# Reading an antibody interface on the ovochymase CUB domain

A lysine on a target loop stood out at this site: in the starting antibody Fv, CDR-L3 met it with a salt bridge, an aromatic ring and a backbone hydrogen bond. The target was a CUB domain of ovochymase from Halocynthia roretzi.

Target sequence: CGGVKFLNGTNGTFQTAGFPLAYEANLDCTWVIEVEDGYKVRLNFQQFSLESSSSCKYDWAMLYNGEFAFEAQRIDTLCGYDVKLEDIFESTSNVMRIDFHSDFSFNKQGFLAMYTAV

Starting design: VH: QVQLVESGGGVVRPGRSLRLSCAASGFTFSSYDMNWVRQAPGKGLEWVAYIHKNGVIKYYRDSVKGRFTISRDDSKNTLYLQMNSLRTEDTAVYYCARFVNTYDEETGQISGFDVWGLGTTVTVSS VL: DIVMTQSPLSLSVTPGEPASISCRSSQSLVSDNGINKLDWYLQKPGHSPQLLIYLASNRFSGVPDRFSGSGSGTEYTLKISRVEAEDVGVYYCMQALEWPDTFGQGTKLEIK

The predicted pose of the binder on its target:
Amino acid sequence: CGGVKFLNGTNGTFQTAGFPLAYEANLDCTWVIEVEDGYKVRLNFQQFSLESSSSCKYDWAMLYNGEFAFEAQRIDTLCGYDVKLEDIFESTSNVMRIDFHSDFSFNKQGFLAMYTAV
Amino acid sequence: QVQLVESGGGVVRPGRSLRLSCAASGFTFSSYDMNWVRQAPGKGLEWVAYIHKNGVIKYYRDSVKGRFTISRDDSKNTLYLQMNSLRTEDTAVYYCARFVNTYDEETGQISGFDVWGLGTTVTVSS
Amino acid sequence: DIVMTQSPLSLSVTPGEPASISCRSSQSLVSDNGINKLDWYLQKPGHSPQLLIYLASNRFSGVPDRFSGSGSGTEYTLKISRVEAEDVGVYYCMQALEWPDTFGQGTKLEIK
């Protein structure tokens, strides 16, 4: 991590470093997915396990419309174990940004994410 | 030497605005979440606001939400608190504080408000 | 909001004697990872607060070993094995489990 990873194409996957082993502490990772103009990014998670807290205070994944982490563009904030394969997250444009942050965690796998152009 | 120094306090009437600044030195300011904590005269400590190092994620205590805005300028190593529509109950010493929640191989997890500023006094009275 | 309640609110101690301060939370402060999200701070007269104990039982850098913290769940204790004159001030517990961070009322420690 440390910087922005750009992803493209009609579909793909990305994951936290070391998945399916536990993710490390003190991570800041960013992915920007850009699909063909006229399509949207549809994201779901095959696996998702982050430290749980009521407000996702410490470890989290944040999803944004567009390339930049503007509060008004935030789609969702995710943590814990309740994110399932059938939970679908869609951008409003052909670009979606995902920010992942960890401070400290034991035995949490992180995530394996899948995206498609729709 | 790690240091936080607040400024911008003063005496104002209810309904007016003040902008507090907190100058940081001795550490990489852009790598840390920052907070404001206040203390009314003769009272205990009260957390006010938080801003993530990304400058976007912010949280406020309910009594100031909609009136106060926390912000940061990493190029100036400065944290801000814009306080609008001030009330008498906002009278306090305002501290900026750095919160850490990190891992160190020698000591394990380190957590807490590890650096506090000197405080700046805001008095709201008619 | 999680309410933090300290006891006693004031404490007068003879130098060299032990002191004990309790902190109770309105709900468990144990995180998903089993960590007690409870800190202790000292505010000496005329000074800003300073971190003493983090995560219930860990002494912050530079804090003398006469300070110790213990507890879990909803009940926590700060102990000073031998109070010294420099320990005078107001002690606060704080929970960092969830927003908003909340402090106890404070315990004022004085020397007899």

All structures and effects on binding were computed, not measured. Numbering runs sequentially along each chain. Antibody residues are marked heavy or light, and the rest, like that lysine, K57, belong to the target. Each variant was built on and compared with the reference, the best design up to that point.

## The light chain at E51, K57 and Y58

Variant 1 combined light N33R and light L97I, and predicted binding was much weaker. Light N33 had hydrogen-bonded to E51, while light L97 only grazed K57 and Y58. The new complex could not be modelled reliably, so the loss could not be traced to either mutation. Both were dropped.

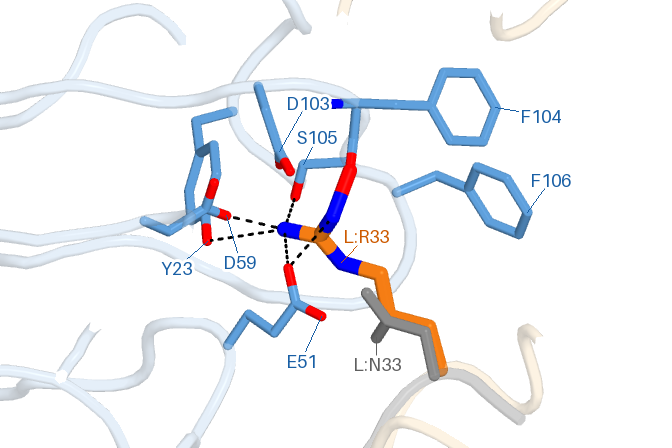
Light N33R near target E51, D103, F104 and F106, with the old side chain gray, the new one orange and target residues blue. The close-ups each come from a single predicted structure, whose polar contacts are dashed; the discussion ignores those that don't recur across predictions.

With light A96S, variant 2 was expected to be a stronger binder and became the reference. The serine kept the backbone hydrogen bonds to K57 and Y58 and added a side-chain bond to Y58. Either that bond or the slightly larger side chain may have helped.

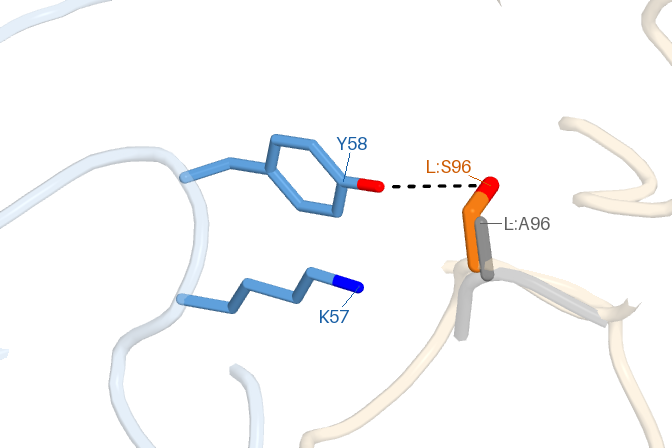
Light A96S beside target K57 and Y58.

## CDR-H2 around W60 and CDR-L3 around K57

Variant 3, heavy H52F, strengthened predicted binding and was carried forward. Histidine had rested against W60; phenylalanine touched H101 as well, and across the interface light D32 gained a salt bridge with K108. A nonpolar ring probably suited this aromatic patch better than a polar one.

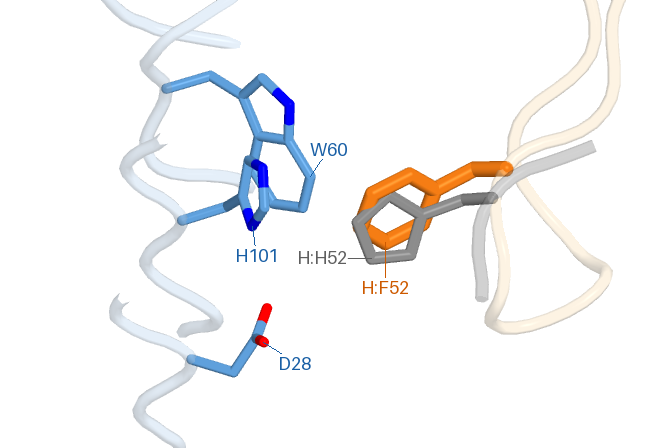
Heavy H52F with target D28, W60 and H101.

Light S96D and light D101R came together in variant 4, which was set aside with far weaker predicted binding. No trustworthy structure emerged. Light D101 had formed the salt bridge with K57, so arginine may have repelled that lysine, but a new carboxylate beside Y58 could also have been costly.

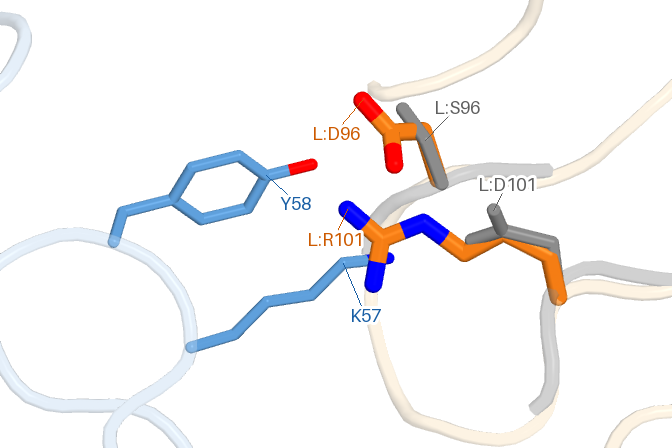
Light S96D and light D101R, laid onto the earlier design's pose, with target K57 and Y58.

Variant 5 carried light W99Y and was expected to be a weaker binder, so tryptophan stayed. Both rings lay against K57, leaving the difference unexplained by contacts. The broader indole may have covered the lysine's hydrocarbon stem more fully.

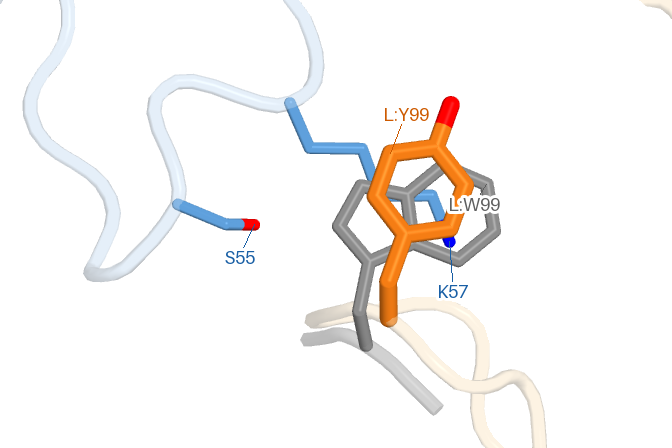
Light W99Y beside target S55 and K57.

For variant 6, heavy I57V with light K37R, predicted binding was stronger, and both mutations entered the reference. The smaller valine still touched W60 and M62, and arginine lay against Y58 as lysine had. Light W99 also gained contact with S55. A flat guanidinium group can stack well on an aromatic ring, but neither mutation was tested alone, so neither could be credited.

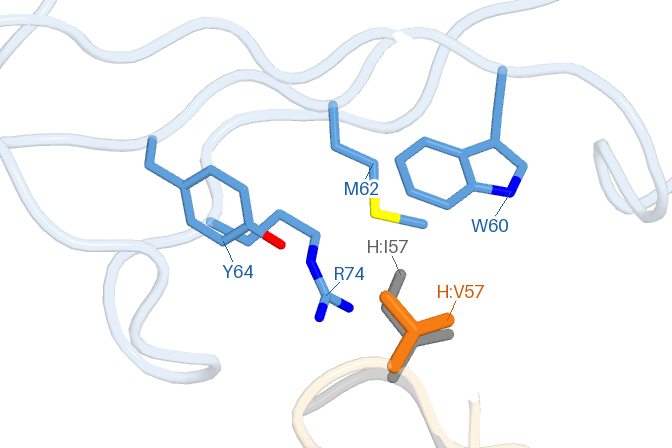
Heavy I57V among target W60, M62, Y64 and R74.

Heavy V56I, variant 7, left predicted binding about the same and was not kept. Valine had touched A69 and E71, whereas isoleucine touched only A69. The extra carbon apparently found nothing useful to fill.

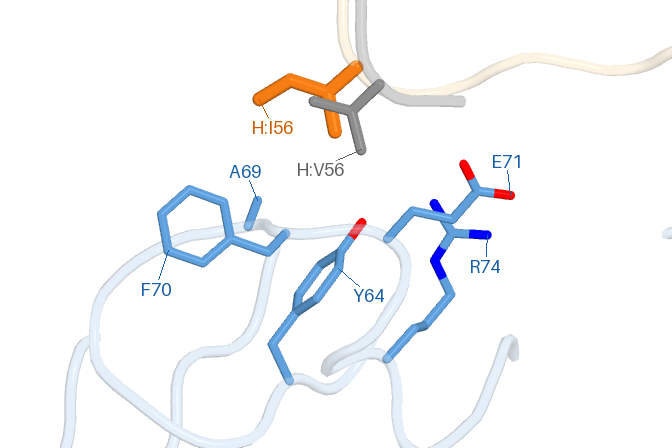
Heavy V56I near target A69, F70 and E71.

## The light chain along the E51 loop

Variant 8 introduced light D32Y; predicted binding weakened, and the reference stood. The aspartate had hydrogen-bonded to Y81 and the S52 backbone and paired with the charge of K108. Tyrosine leaned on Y81 and K108 without those bonds, and neighbouring light N33 lost its hold on E51. Ring contact seemed a poor substitute for this polar network.

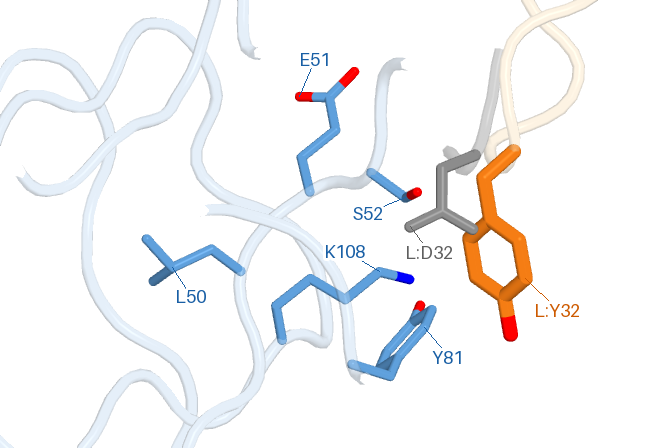
Light D32Y with target E51, S52, Y81 and K108.

Light R37F made variant 9 a weaker predicted binder, and arginine was retained. Phenylalanine kept the Y58 contact and reached F104, but light D32 now sat close to the like charge of E51. A positive residue at light position 37 may have helped offset these nearby acids.

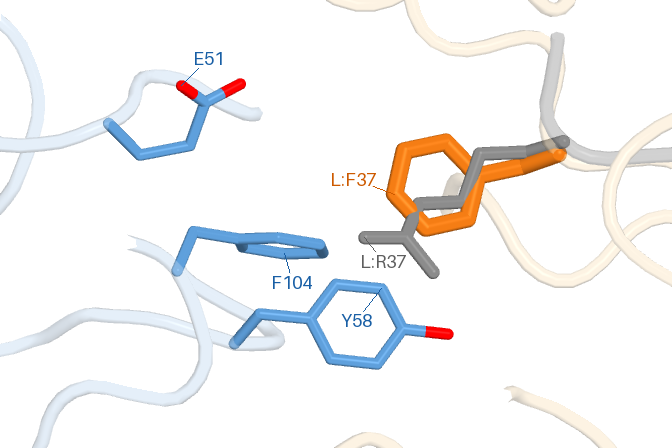
Light R37F with target E51, Y58 and F104.

Variant 10 paired light S31Y with light W99D and was expected to be a much weaker binder, so neither was kept. Where serine had only brushed E51, tyrosine lay against E51 and S52 and bonded to the S52 backbone. The aspartate, replacing a ring that rested on S55 and K57, made hydrogen bonds to S54 and S55 and a salt bridge with K57.

The heavy chain's contacts changed too. Heavy F52 traded H101 for K57 and M62, heavy V56 lost A69, and heavy V57 lost W60. The new polar bonds perhaps could not repay the missing indole and the disturbed packing, though each mutation's share remained unknown.

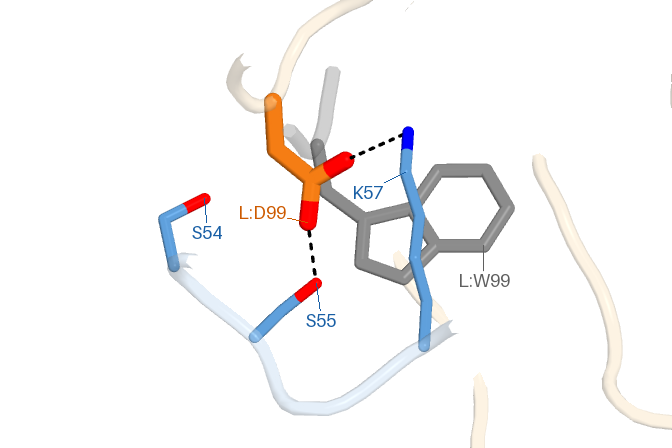
Light W99D beside target S54, S55 and K57.

## CDR-H3 and CDR-L1 around F104

In variant 11, heavy Y103F, predicted binding was essentially unchanged, and tyrosine stayed. The backbone hydrogen bond to N26 and the contact with F104 survived, while contact with F106 was lost. The hydroxyl therefore appeared dispensable.

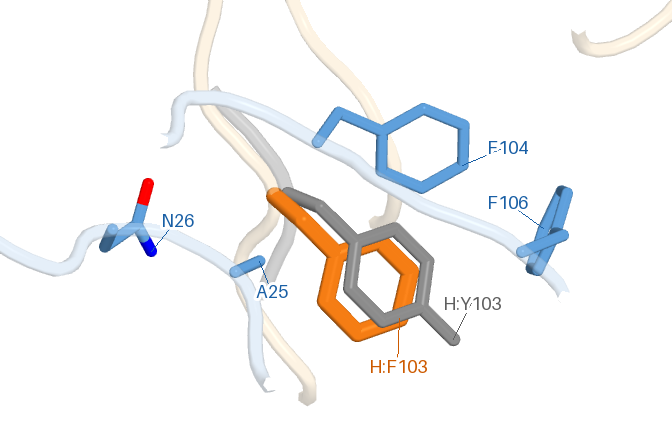
Heavy Y103F with target N26, F104 and F106.

Light D32N joined light R37F in variant 12, which had weaker predicted binding and was dropped. Asparagine merely skimmed E51 and S52, without the aspartate's bonds to S52, Y81 and K108. Phenylalanine again touched Y58 and F104. The hydrogen bonds from light N33 to E51 and light S96 to Y58 also disappeared. Because light R37F was unfavorable alone, the cost of light D32N itself remained uncertain.

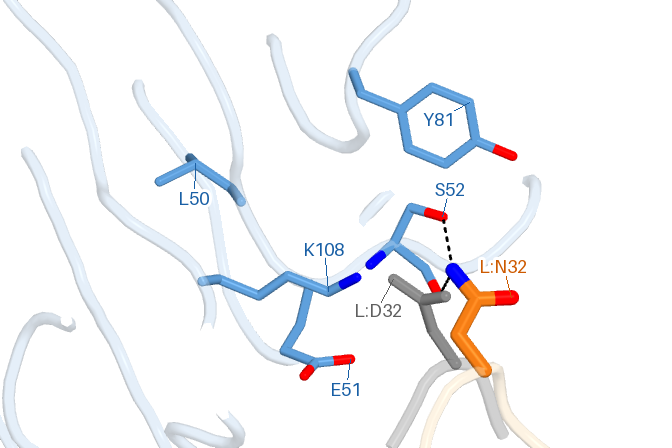
Light D32N with target E51, S52, Y81 and K108.

## The heavy chain near N26 and D28

Variant 13, heavy F52Y, was expected to bind more weakly, so phenylalanine remained. Tyrosine preserved the contacts with W60 and H101 and added hydrogen bonds to D28 and H101, but heavy V57 lost touch with W60. As with the original histidine, a polar group here may have cost more to strip of water than it returned.

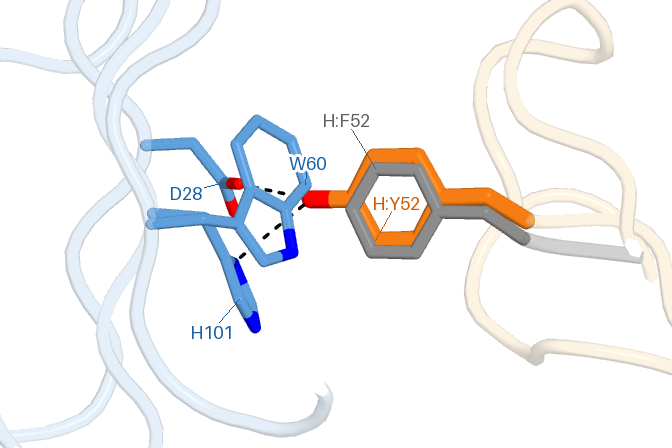
Heavy F52Y with target D28, W60 and H101.

Heavy T102A made no appreciable difference to predicted binding in variant 14 and was not adopted. Threonine had only grazed N26, and alanine made no consistent target contact, suggesting that this side chain contributed little.

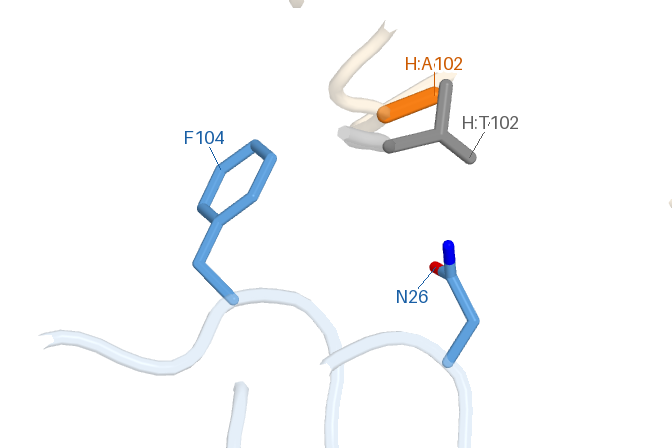
Heavy T102A near target N26 and F104.

With heavy K53H, variant 15 roughly matched the reference in predicted binding and did not replace it. The salt bridge with D28 became a hydrogen bond and close contact. D28 seemed to accept a polar partner about as readily as a charged one.

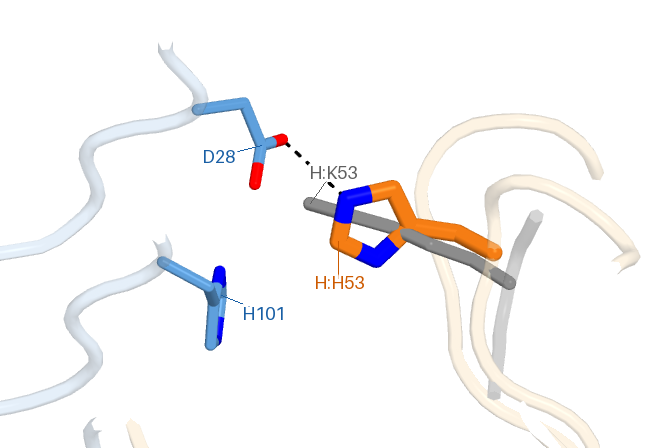
Heavy K53H beside target D28 and H101.

## CDR-L3 against Y58

Variant 16 carried light S96V, and predicted binding held about level, leaving serine in place. Valine kept the backbone bonds to K57 and Y58 but had no hydroxyl to offer Y58. That side-chain bond was thus apparently replaceable, and modest size may have mattered as much as polarity.

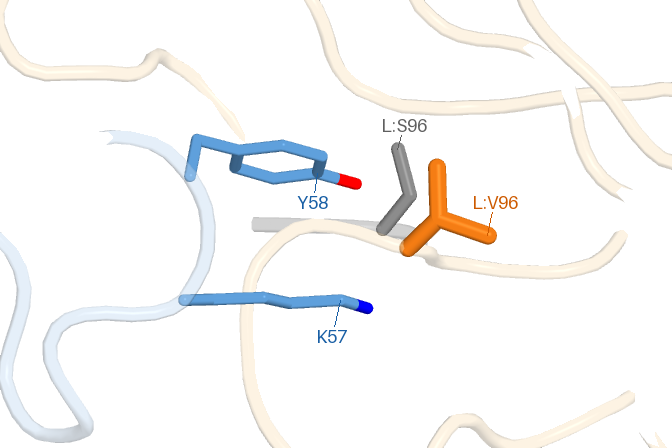
Light S96V beside target K57 and Y58.

Light S96W, variant 17, weakened predicted binding and was not kept. Tryptophan retained the backbone bonds and pressed against Y58 in place of serine's hydrogen bond. Light R37 gained salt bridges with E51 and D103, but heavy N101 lost Y58, light W99 lost S55, and light N33 lost its hydrogen bond to E51. The bulky ring probably displaced its neighbours.

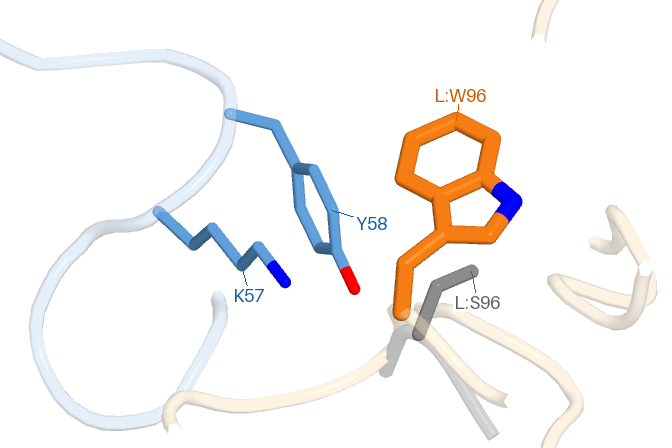
Light S96W beside target K57 and Y58.

## The whole interface

The best design overall was variant 6, carrying heavy H52F, heavy I57V, light K37R and light A96S. Its interface was modelled with confidence, and it was expected to be a much stronger binder than the starting design.

Final design: VH: QVQLVESGGGVVRPGRSLRLSCAASGFTFSSYDMNWVRQAPGKGLEWVAYIFKNGVVKYYRDSVKGRFTISRDDSKNTLYLQMNSLRTEDTAVYYCARFVNTYDEETGQISGFDVWGLGTTVTVSS VL: DIVMTQSPLSLSVTPGEPASISCRSSQSLVSDNGINRLDWYLQKPGHSPQLLIYLASNRFSGVPDRFSGSGSGTEYTLKISRVEAEDVGVYYCMQSLEWPDTFGQGTKLEIK

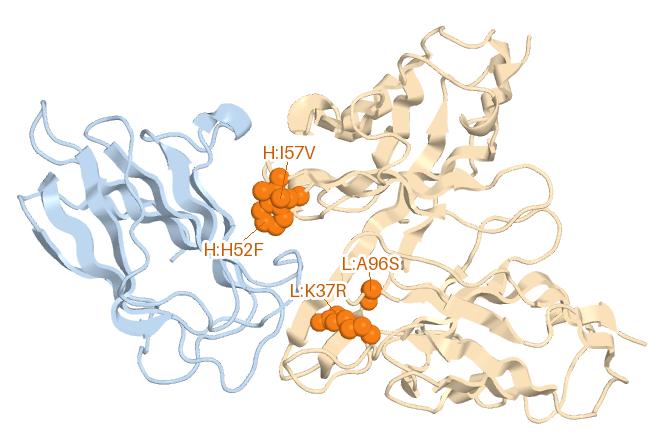
The final complex, with the target pale blue, the antibody pale orange and side chains that differ from the start as orange spheres.

Around K57 and Y58, the predictions favored tryptophan at light 99, a compact serine or valine at light 96, and a positive side chain at light 37. Near E51 and K108, they favored aspartate at light 32. Light N33 and light D101 also looked worth preserving, although each was changed only alongside another mutation.

On the patch formed by W60, M62 and H101, the predictions favored nonpolar side chains: phenylalanine at heavy 52 and an aliphatic residue at heavy 57, where valine was tested only together with light K37R. Heavy 53, 56, 102 and 103 tolerated the substitutions tried, without gain.

The changes to avoid were a polar ring at heavy 52, a smaller ring at light 99, bulky aromatics at light 32, 37 or 96, and probably a positive charge facing K57. Added hydrogen bonds and salt bridges were no guarantee of stronger predicted binding when existing packing was lost.